Scientist: A tryptophan on a helix near the end of the chain stands out in this site, with several phenylalanines for company. The target is RNA polymerase from Lentisphaerota, possibly just one domain, and the binder is a 66-residue minibinder.

Target sequence: MDELELQAQLEKIHNASYGWAMNCCSRDRNEAMDVLQTAYLKVLQGRAVHKGQSSFKTWFFSVVRYTAAEERRRHWFRRLGLAKFAEEKKTDVFFLEDHSSLDKEEDSKMFHGSFAQLPRRQQEVLHLVFYQNLSLQEASAVMGVSIGSARTHYERGKKNMRKFWSSKVLEF

Starting binder: SEKEEIIEEFLAVVKKHSGSSDEEIEELREKLRSFTNTQLLQYMMKYLVDNDAVDDLLKILFKNYM

In silico complex, binder last:
Amino acid sequence: MDELELQAQLEKIHNASYGWAMNCCSRDRNEAMDVLQTAYLKVLQGRAVHKGQSSFKTWFFSVVRYTAAEERRRHWFRRLGLAKFAEEKKTDVFFLEDHSSLDKEEDSKMFHGSFAQLPRRQQEVLHLVFYQNLSLQEASAVMGVSIGSARTHYERGKKNMRKFWSSKVLEF
Amino acid sequence: SEKEEIIEEFLAVVKKHSGSSDEEIEELREKLRSFTNTQLLQYMMKYLVDNDAVDDLLKILFKNYM
Repeated sequence: MDELELQAQLEKIHNASYGWAMNCCSRDRNEAMDVLQTAYLKVLQGRAVHKGQSSFKTWFFSVVRYTAAEERRRHWFRRLGLAKFAEEKKTDVFFLEDHSSLDKEEDSKMFHGSFAQLPRRQQEVLHLVFYQNLSLQEASAVMGVSIGSARTHYERGKKNMRKFWSSKVLEF
Repeated sequence: SEKEEIIEEFLAVVKKHSGSSDEEIEELREKLRSFTNTQLLQYMMKYLVDNDAVDDLLKILFKNYM
């Protein structure tokens, strides 16, 4: 694939890739953009090469995921592991009480709040399947796990989300 | 509008699972149009959870509330 075709493919999936980077970076917009730009450079410089074993989108999503993990490790070394200790296995959740009449924004905060409580791999597989419309096979390739592992994370993630919503409906 | 898109996605799920007639779907559409955004979400969540359609609920939520 020549450089012009490669650039066109990256542009075609940019919005989807940004959404995935946001998921990988706990919805930190600055970190997500930095990770995405680094992933673009890896591909355009030939440091990451698509070998045709998966779709271009699925492959590039794995590059983004790996790049995000690299950034977390690099940040950890800079801070002597403090970030790793505090938030290594959990996505940060930023809930702000808001007196706004914006019902849709408050509803989105409720959804994000329940989703952010999931373990990282459950967040990944649900995003890949339901937001990105990937199969479990494709999601497992992005995540670098077996399809059986991906299915386990998928089923547990759905169960946890159902549990959260059942609690909210009853809280009137 | 964004709300109208959400309503149409939900109605497609209802029609798929219930076999409702076009007339029943139109009646429901008008009812849902009268809801606030929060009332609409609560209705969809209750309906889809009660009917064991969590996959459909997740698809709506990720598309429209992410």

How do they fit together?

Colleague: Mostly through the binder's third and fourth helices, which lie against the target's W165, F111 and F130, with charged contacts to its K104, K158 and R162. Every structure and change in binding here is computed, not measured. Each mutant is compared with the parent sequence, meaning the best design so far.

Scientist: What do L58A and L61Q do to the binder's affinity?

Colleague: They lower it sharply, by prediction. Both leucines are on helix 4, L58 against the target's F130, K158 and W165, and L61 against its F111 and W165. The mutant has no reliable placement. Shrinking one leucine and making the other polar probably leaves those rings poorly covered, though the effects can't be separated.

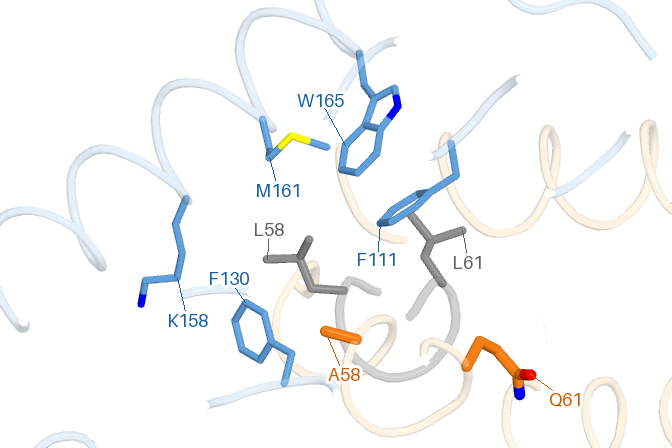
L58A and L61Q near F111, F130, K158, M161 and W165, with old side chains gray, new ones orange and target residues blue. Dashes in these pictures mark polar contacts in a single prediction; the text goes by what most predictions agree on, which may be fewer bonds.

Scientist: Is V49D with K59Y a stronger binder, a weaker one, or no change?

Colleague: No real change is predicted. V49, on helix 3, hydrogen-bonds through the backbone with the target's R162, which aspartate only grazes. Tyrosine at 59 rests on the target's F130 as lysine did. The binder gains contacts with M110 and F172 but loses others, including its D52 salt bridge, so these may cancel.

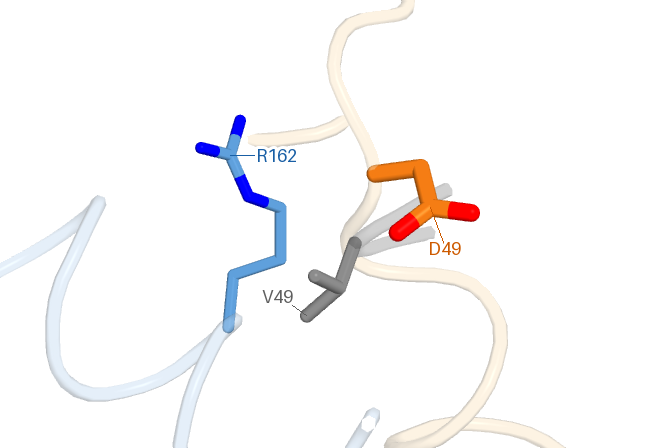
V49D beside the target's R162, with the old binder overlaid on the new pose.

Scientist: Would switching to L58A with Y65H improve our hit?

Colleague: No, a large predicted setback. Y65, late in helix 4, lies against the target's K104, D107, S108 and F111, with backbone hydrogen bonds to S108 and H112. No convincing complex emerges. Histidine is smaller and more polar, but L58A alone might account for this.

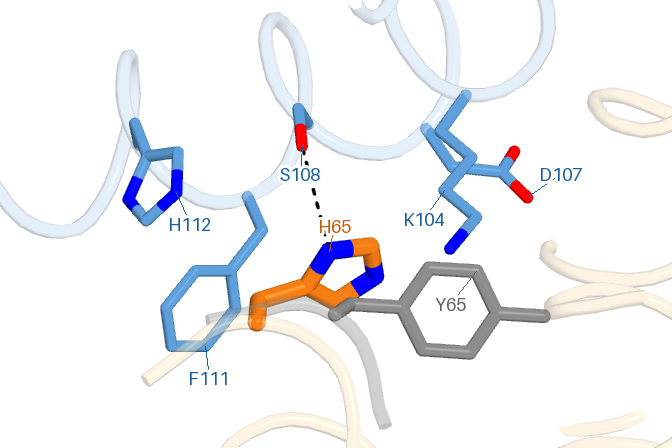
Y65H with the target's K104, D107, S108, F111 and H112.

Scientist: How does L57E affect affinity?

Colleague: The prediction falls steeply. L57, on helix 4, leans on the target's W165, and with glutamate the binder finds no dependable pose. A carboxylate is probably costly to shield from water beside that ring, and it may also disturb the binder's own packing.

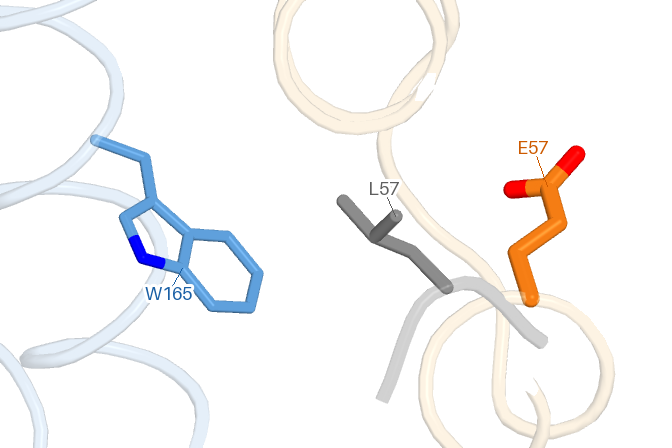
L57E next to the target's W165.

Scientist: Where does Q42M fall: stronger, weaker or unchanged?

Colleague: Stronger, in the model. Glutamine at this helix 3 position has no lasting contact, whereas methionine reaches the target's F172, and the binder's V49 now settles against R162. A flexible, nonpolar side chain plausibly suits the phenyl ring better than an amide does. This becomes the parent sequence.

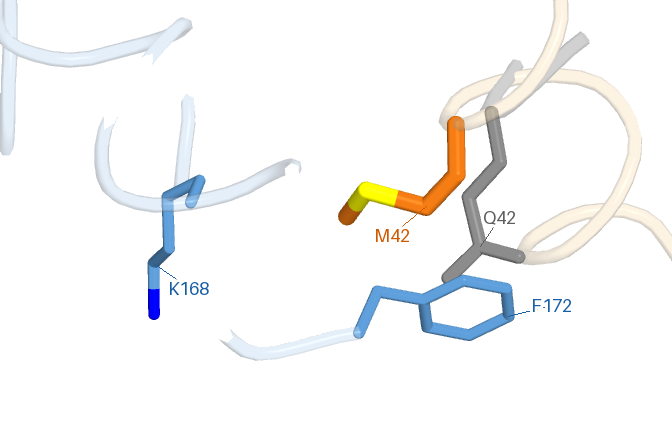
Q42M with the target's K168 and F172.

Scientist: Would K59M, Y65F and M66E together be an upgrade?

Colleague: No, they are predicted to bind far more weakly. M59 still meets the target's F130, and F65 keeps the tyrosine's contacts except K104. The bigger shift is at the binder's tip: M66 covered the target's F111, H112 and Y131, while glutamate keeps only Y131, forming a salt bridge with the target's R27 and a hydrogen bond with H127. Those bonds may not repay the lost packing, though no substitution is isolated.

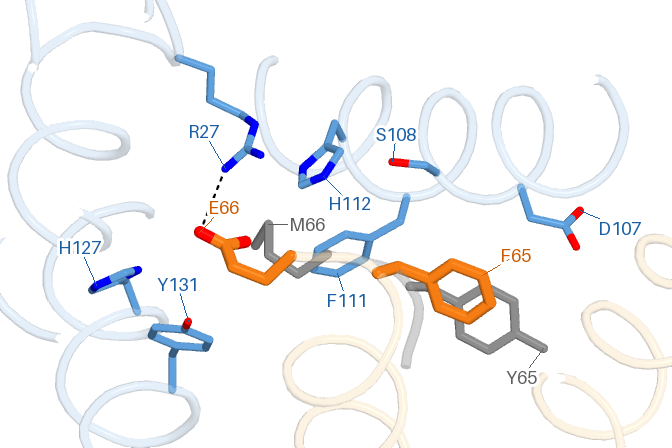
Y65F and M66E among the target's R27, D107, S108, F111, H112, H127 and Y131.

Scientist: What happens to affinity with L58V?

Colleague: It is expected to drop heavily. Leucine spans the target's F130, K158 and W165, and with valine the placement becomes uncertain. Valine is still hydrophobic, but shorter and less comfortable in a helix. Together with the alanine mutants, that suggests this position needs reach.

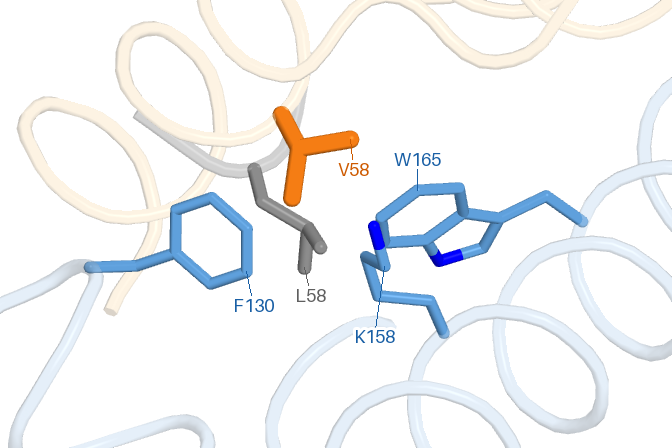
L58V facing the target's F130, K158 and W165.

Scientist: Which bin for T38K with L61D: stronger, weaker or the same?

Colleague: Much weaker, as modelled. The parent's T38, on helix 3, hydrogen-bonds to the target's D107, and L61 covers F111 and W165. The mutant has no trustworthy pose. Aspartate against aromatic rings is the likelier culprit, but the lysine could contribute.

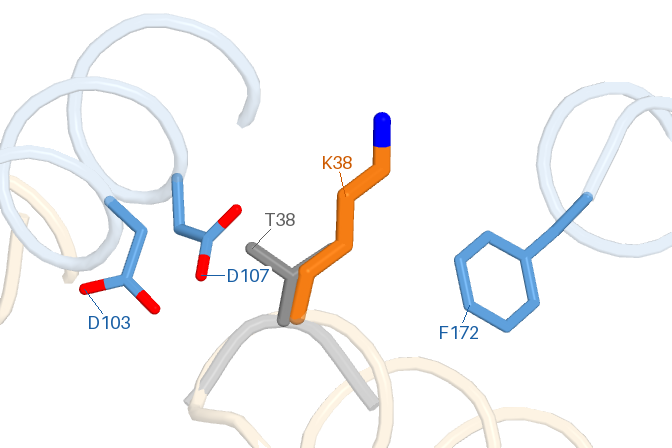
T38K near the target's D103, D107 and F172, with the mutant overlaid on the earlier pose.

Scientist: Should we trade the parent sequence for T38Q, M42A and K59R?

Colleague: No, that is a predicted setback. Q38 gives up the hydrogen bond to the target's D107, while R59 stays on F130. A42 still touches F172 with much less side chain, and the binder's M45 and V49 lose packing on V169 and R162. Helix 3 seems to sit less snugly, though I can't pin that on one substitution.

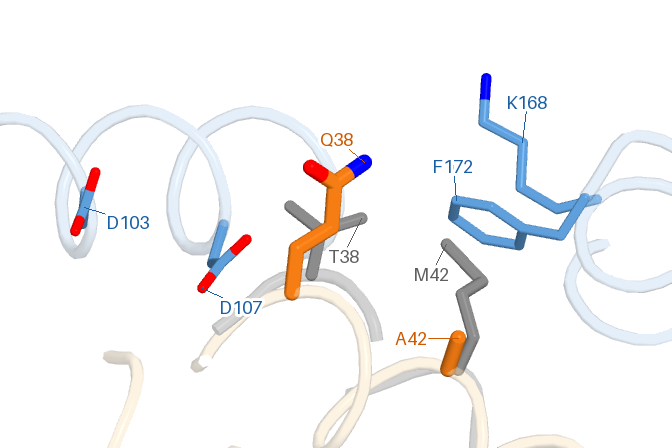
M42A and T38Q with the target's D103, D107, K168 and F172.

Scientist: What does D50E do to affinity?

Colleague: Nothing meaningful; predicted affinity holds steady. Neither acid at this helix 3 position keeps in touch with the target, and the charge is unchanged. The parent sequence stays.

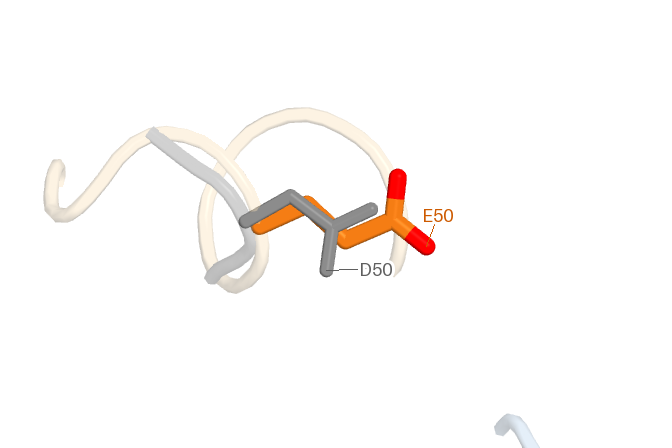
D50E, with no target residue near enough to draw.

Scientist: How would you sort D52G with L58W: stronger, weaker or no change?

Colleague: A far stronger binder, by prediction. Glycine in the loop before helix 4 gives up the salt bridge to the target's R162. Tryptophan keeps F130 and K158 and trades W165 for M161 and R162. The binder's F35 and Y43 also reach F172, and M42 reaches V169, although L57 leaves W165. The broad ring probably fills the space better, and glycine may let the loop adjust, so the credit belongs to the pair. Both enter the parent sequence.

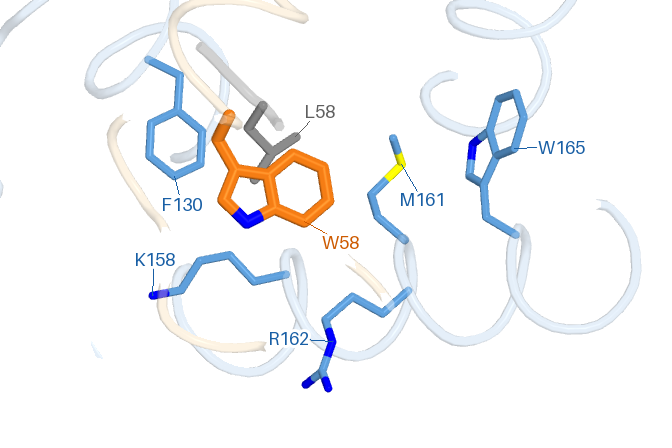
L58W among the target's F130, K158, M161, R162 and W165.

Scientist: Would E2K with L61E improve on that?

Colleague: No, predicted binding is much worse. E2, on helix 1, forms a salt bridge with the target's K104, and L61 now rests on F111. The mutant can't be placed with confidence. It reverses the charge at 2 and again puts an acid at 61, where desolvation is probably expensive.

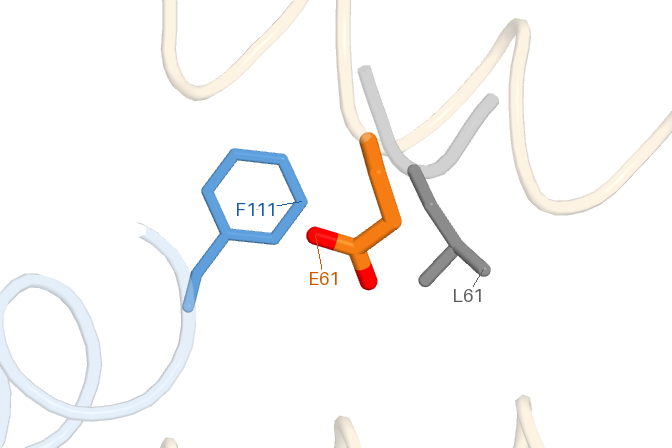
L61E beside the target's F111.

Scientist: And what does D50E do to affinity in this parent sequence?

Colleague: Again, essentially nothing in the prediction. Position 50 still has no steady partner. The binder's K46 gains a hydrogen bond to the backbone of the target's F172, and T38 loses a backbone bond to D107. It isn't carried forward here.

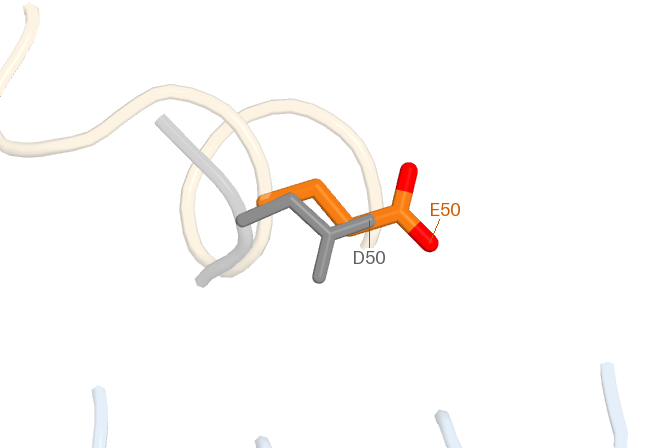
D50E in this background, with no target residue within drawing range.

Scientist: Stronger, weaker or unchanged for M42S with L61F?

Colleague: Weaker, the model says. M42 lies across the target's K168, V169 and F172, and serine retains only F172. Phenylalanine at 61 keeps F111 and adds W165. Losing the long side chain at 42 would fit the earlier mutants, but a bulkier 61 might also crowd its neighbours.

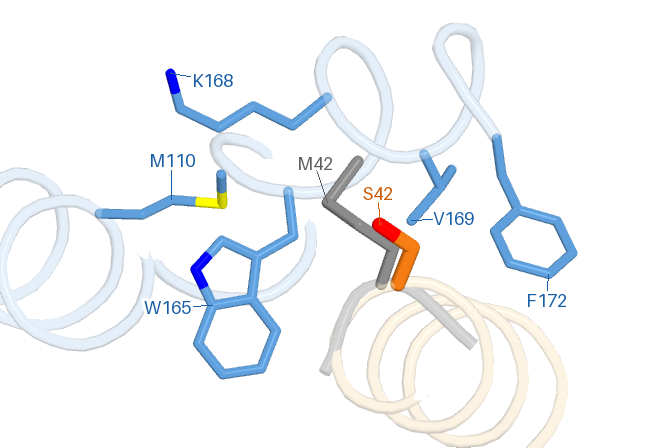
M42S with the target's M110, W165, K168, V169 and F172.

Scientist: Would L48W make a better hit?

Colleague: No, it is computed to be a step back. L48, on helix 3, makes a backbone hydrogen bond with the target's R162. Tryptophan instead lies against M161 and R162, while the binder's W58 loses R162. The two large rings may be competing for one patch.

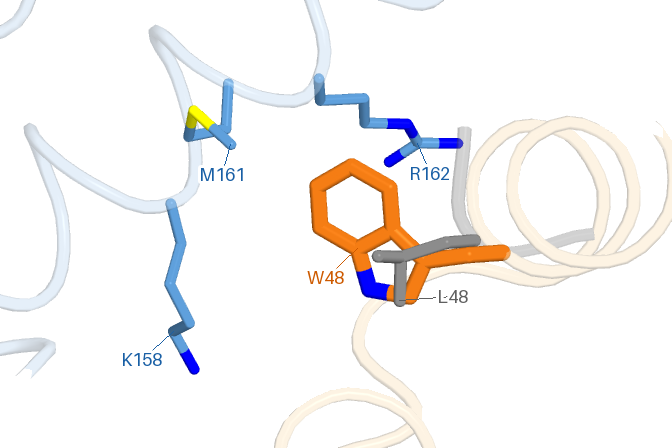
L48W near the target's K158, M161 and R162.

Scientist: What do F35P and K46Q do to affinity?

Colleague: They lower the predicted affinity. F35, in the loop before helix 3, rests on the target's F172, a contact proline doesn't hold. Q46 still touches V169, but the binder's V49 leaves it and M45 leaves F111. The lost ring pairing is a plausible cause, though proline also constrains the loop and glutamine removes a charge.

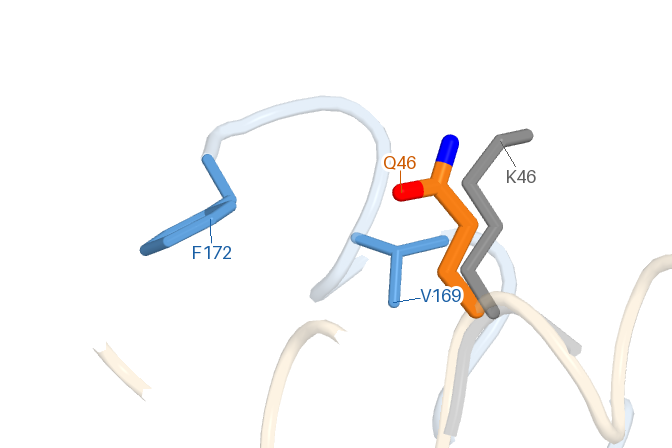
K46Q beside the target's V169 and F172.

Scientist: Into which bin do E2D, L61K and F62H go?

Colleague: Far weaker predicted binding. F62, on helix 4, nestles among the target's F111, F115, L126, F130 and Y131, with L61 alongside on F111. No credible pose remains. Histidine and lysine probably make this face too polar, and aspartate shortens the acid that paired with K104. Their separate shares are unknown.

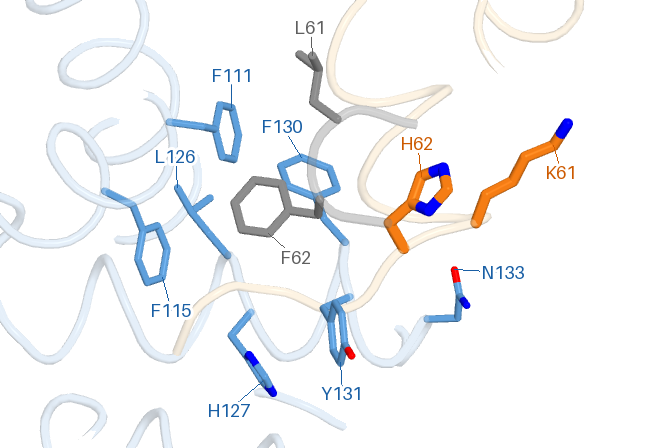
F62H and L61K near the target's F111, F115, L126, H127, F130, Y131 and N133, with the mutant superposed on the earlier pose.

Scientist: Would we gain by adopting V49Q with M66Y?

Colleague: No, a major setback is predicted. V49 sits against the target's R162, W165, S166 and V169, and glutamine holds none of them. Tyrosine at 66 abandons F111, H112 and F115 for the target's G19, M22, N23, R27 and H127, keeping Y131 and hydrogen-bonding to N23 and H127. The whole binder shifts, and its T38 and L41 come off D107. Since a mutant with aspartate at 49 held steady in an earlier background, I suspect the tyrosine more, but that is inference.

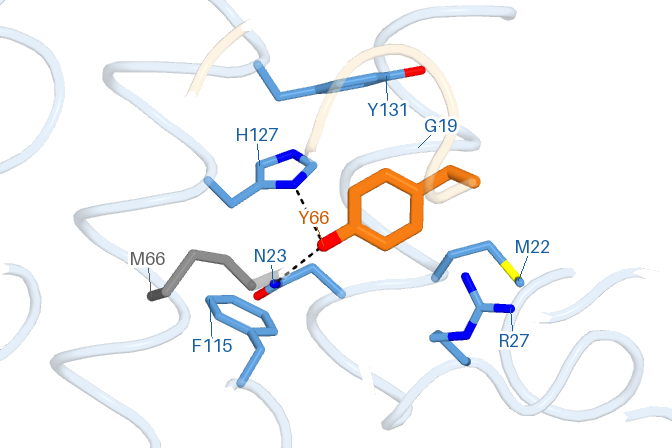
M66Y with the target's G19, M22, N23, R27, F115, H127 and Y131, the old binder overlaid on the new pose.

Scientist: What do E2R, D50E and A53G do to affinity?

Colleague: They raise it, by prediction. Arginine at 2 swaps the salt bridge with the target's K104 for one with D107 and hydrogen-bonds to S108. The binder's T38 lets go of D107, while L41 gains F111 and K46 bonds to the backbone of F172. E50 and the loop's G53 have no steady contacts. D50E alone was neutral, so arginine is the natural explanation, but glycine could help through the loop. All three are kept.

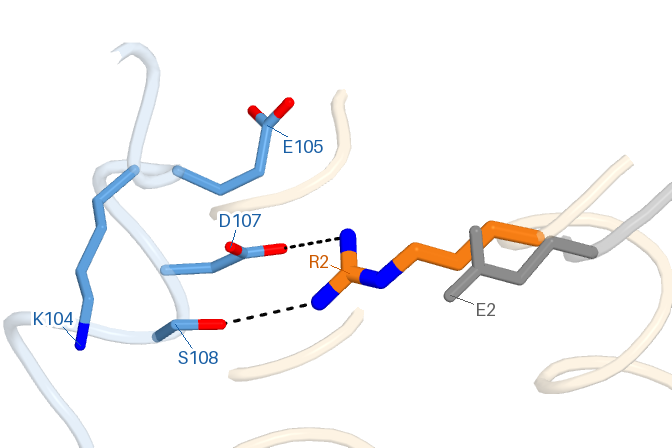
E2R with the target's K104, E105, D107 and S108.

Scientist: Which design comes out best overall?

Colleague: That one, carrying E2R, Q42M, D50E, D52G, A53G and L58W. Its modelled interface is confident, and it is predicted to bind far better than the start.

Final binder: SRKEEIIEEFLAVVKKHSGSSDEEIEELREKLRSFTNTQLLMYMMKYLVENGGVDDLWKILFKNYM

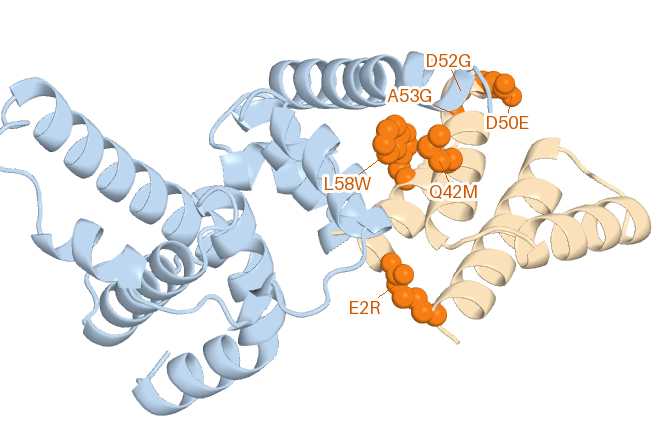
The whole final complex, with the target pale blue, the binder pale orange and side chains that differ from the start as orange spheres.

Scientist: So what does this target want from a binder?

Colleague: The predictions favor a broad hydrophobic face with polar contacts at its edges. On the binder's helix 4, that means a large side chain at 58, best seen as tryptophan alongside G52, against the target's F130, K158 and M161. It also means leucine at 57 and 61, phenylalanine at 62 in the aromatic cluster, and Y65 and M66 over the target's F111.

On helix 3, they favor methionine at 42, reaching the target's W165, V169 and F172, supported by the binder's F35, L41, M45 and V49. At the edges, the binder's D55 pairs with the target's K158 and its R2 with D107. Position 50 accepts either acid, and the salt bridge from 52 appears dispensable.

They disfavor shrinking 58, an acid at 57 and tryptophan at 48. From combined substitutions, and so less certainly, they also argue against polar residues at 61 or 62, small ones at 42, proline at 35, and replacements at 66 that gain polar bonds but leave the target's F111.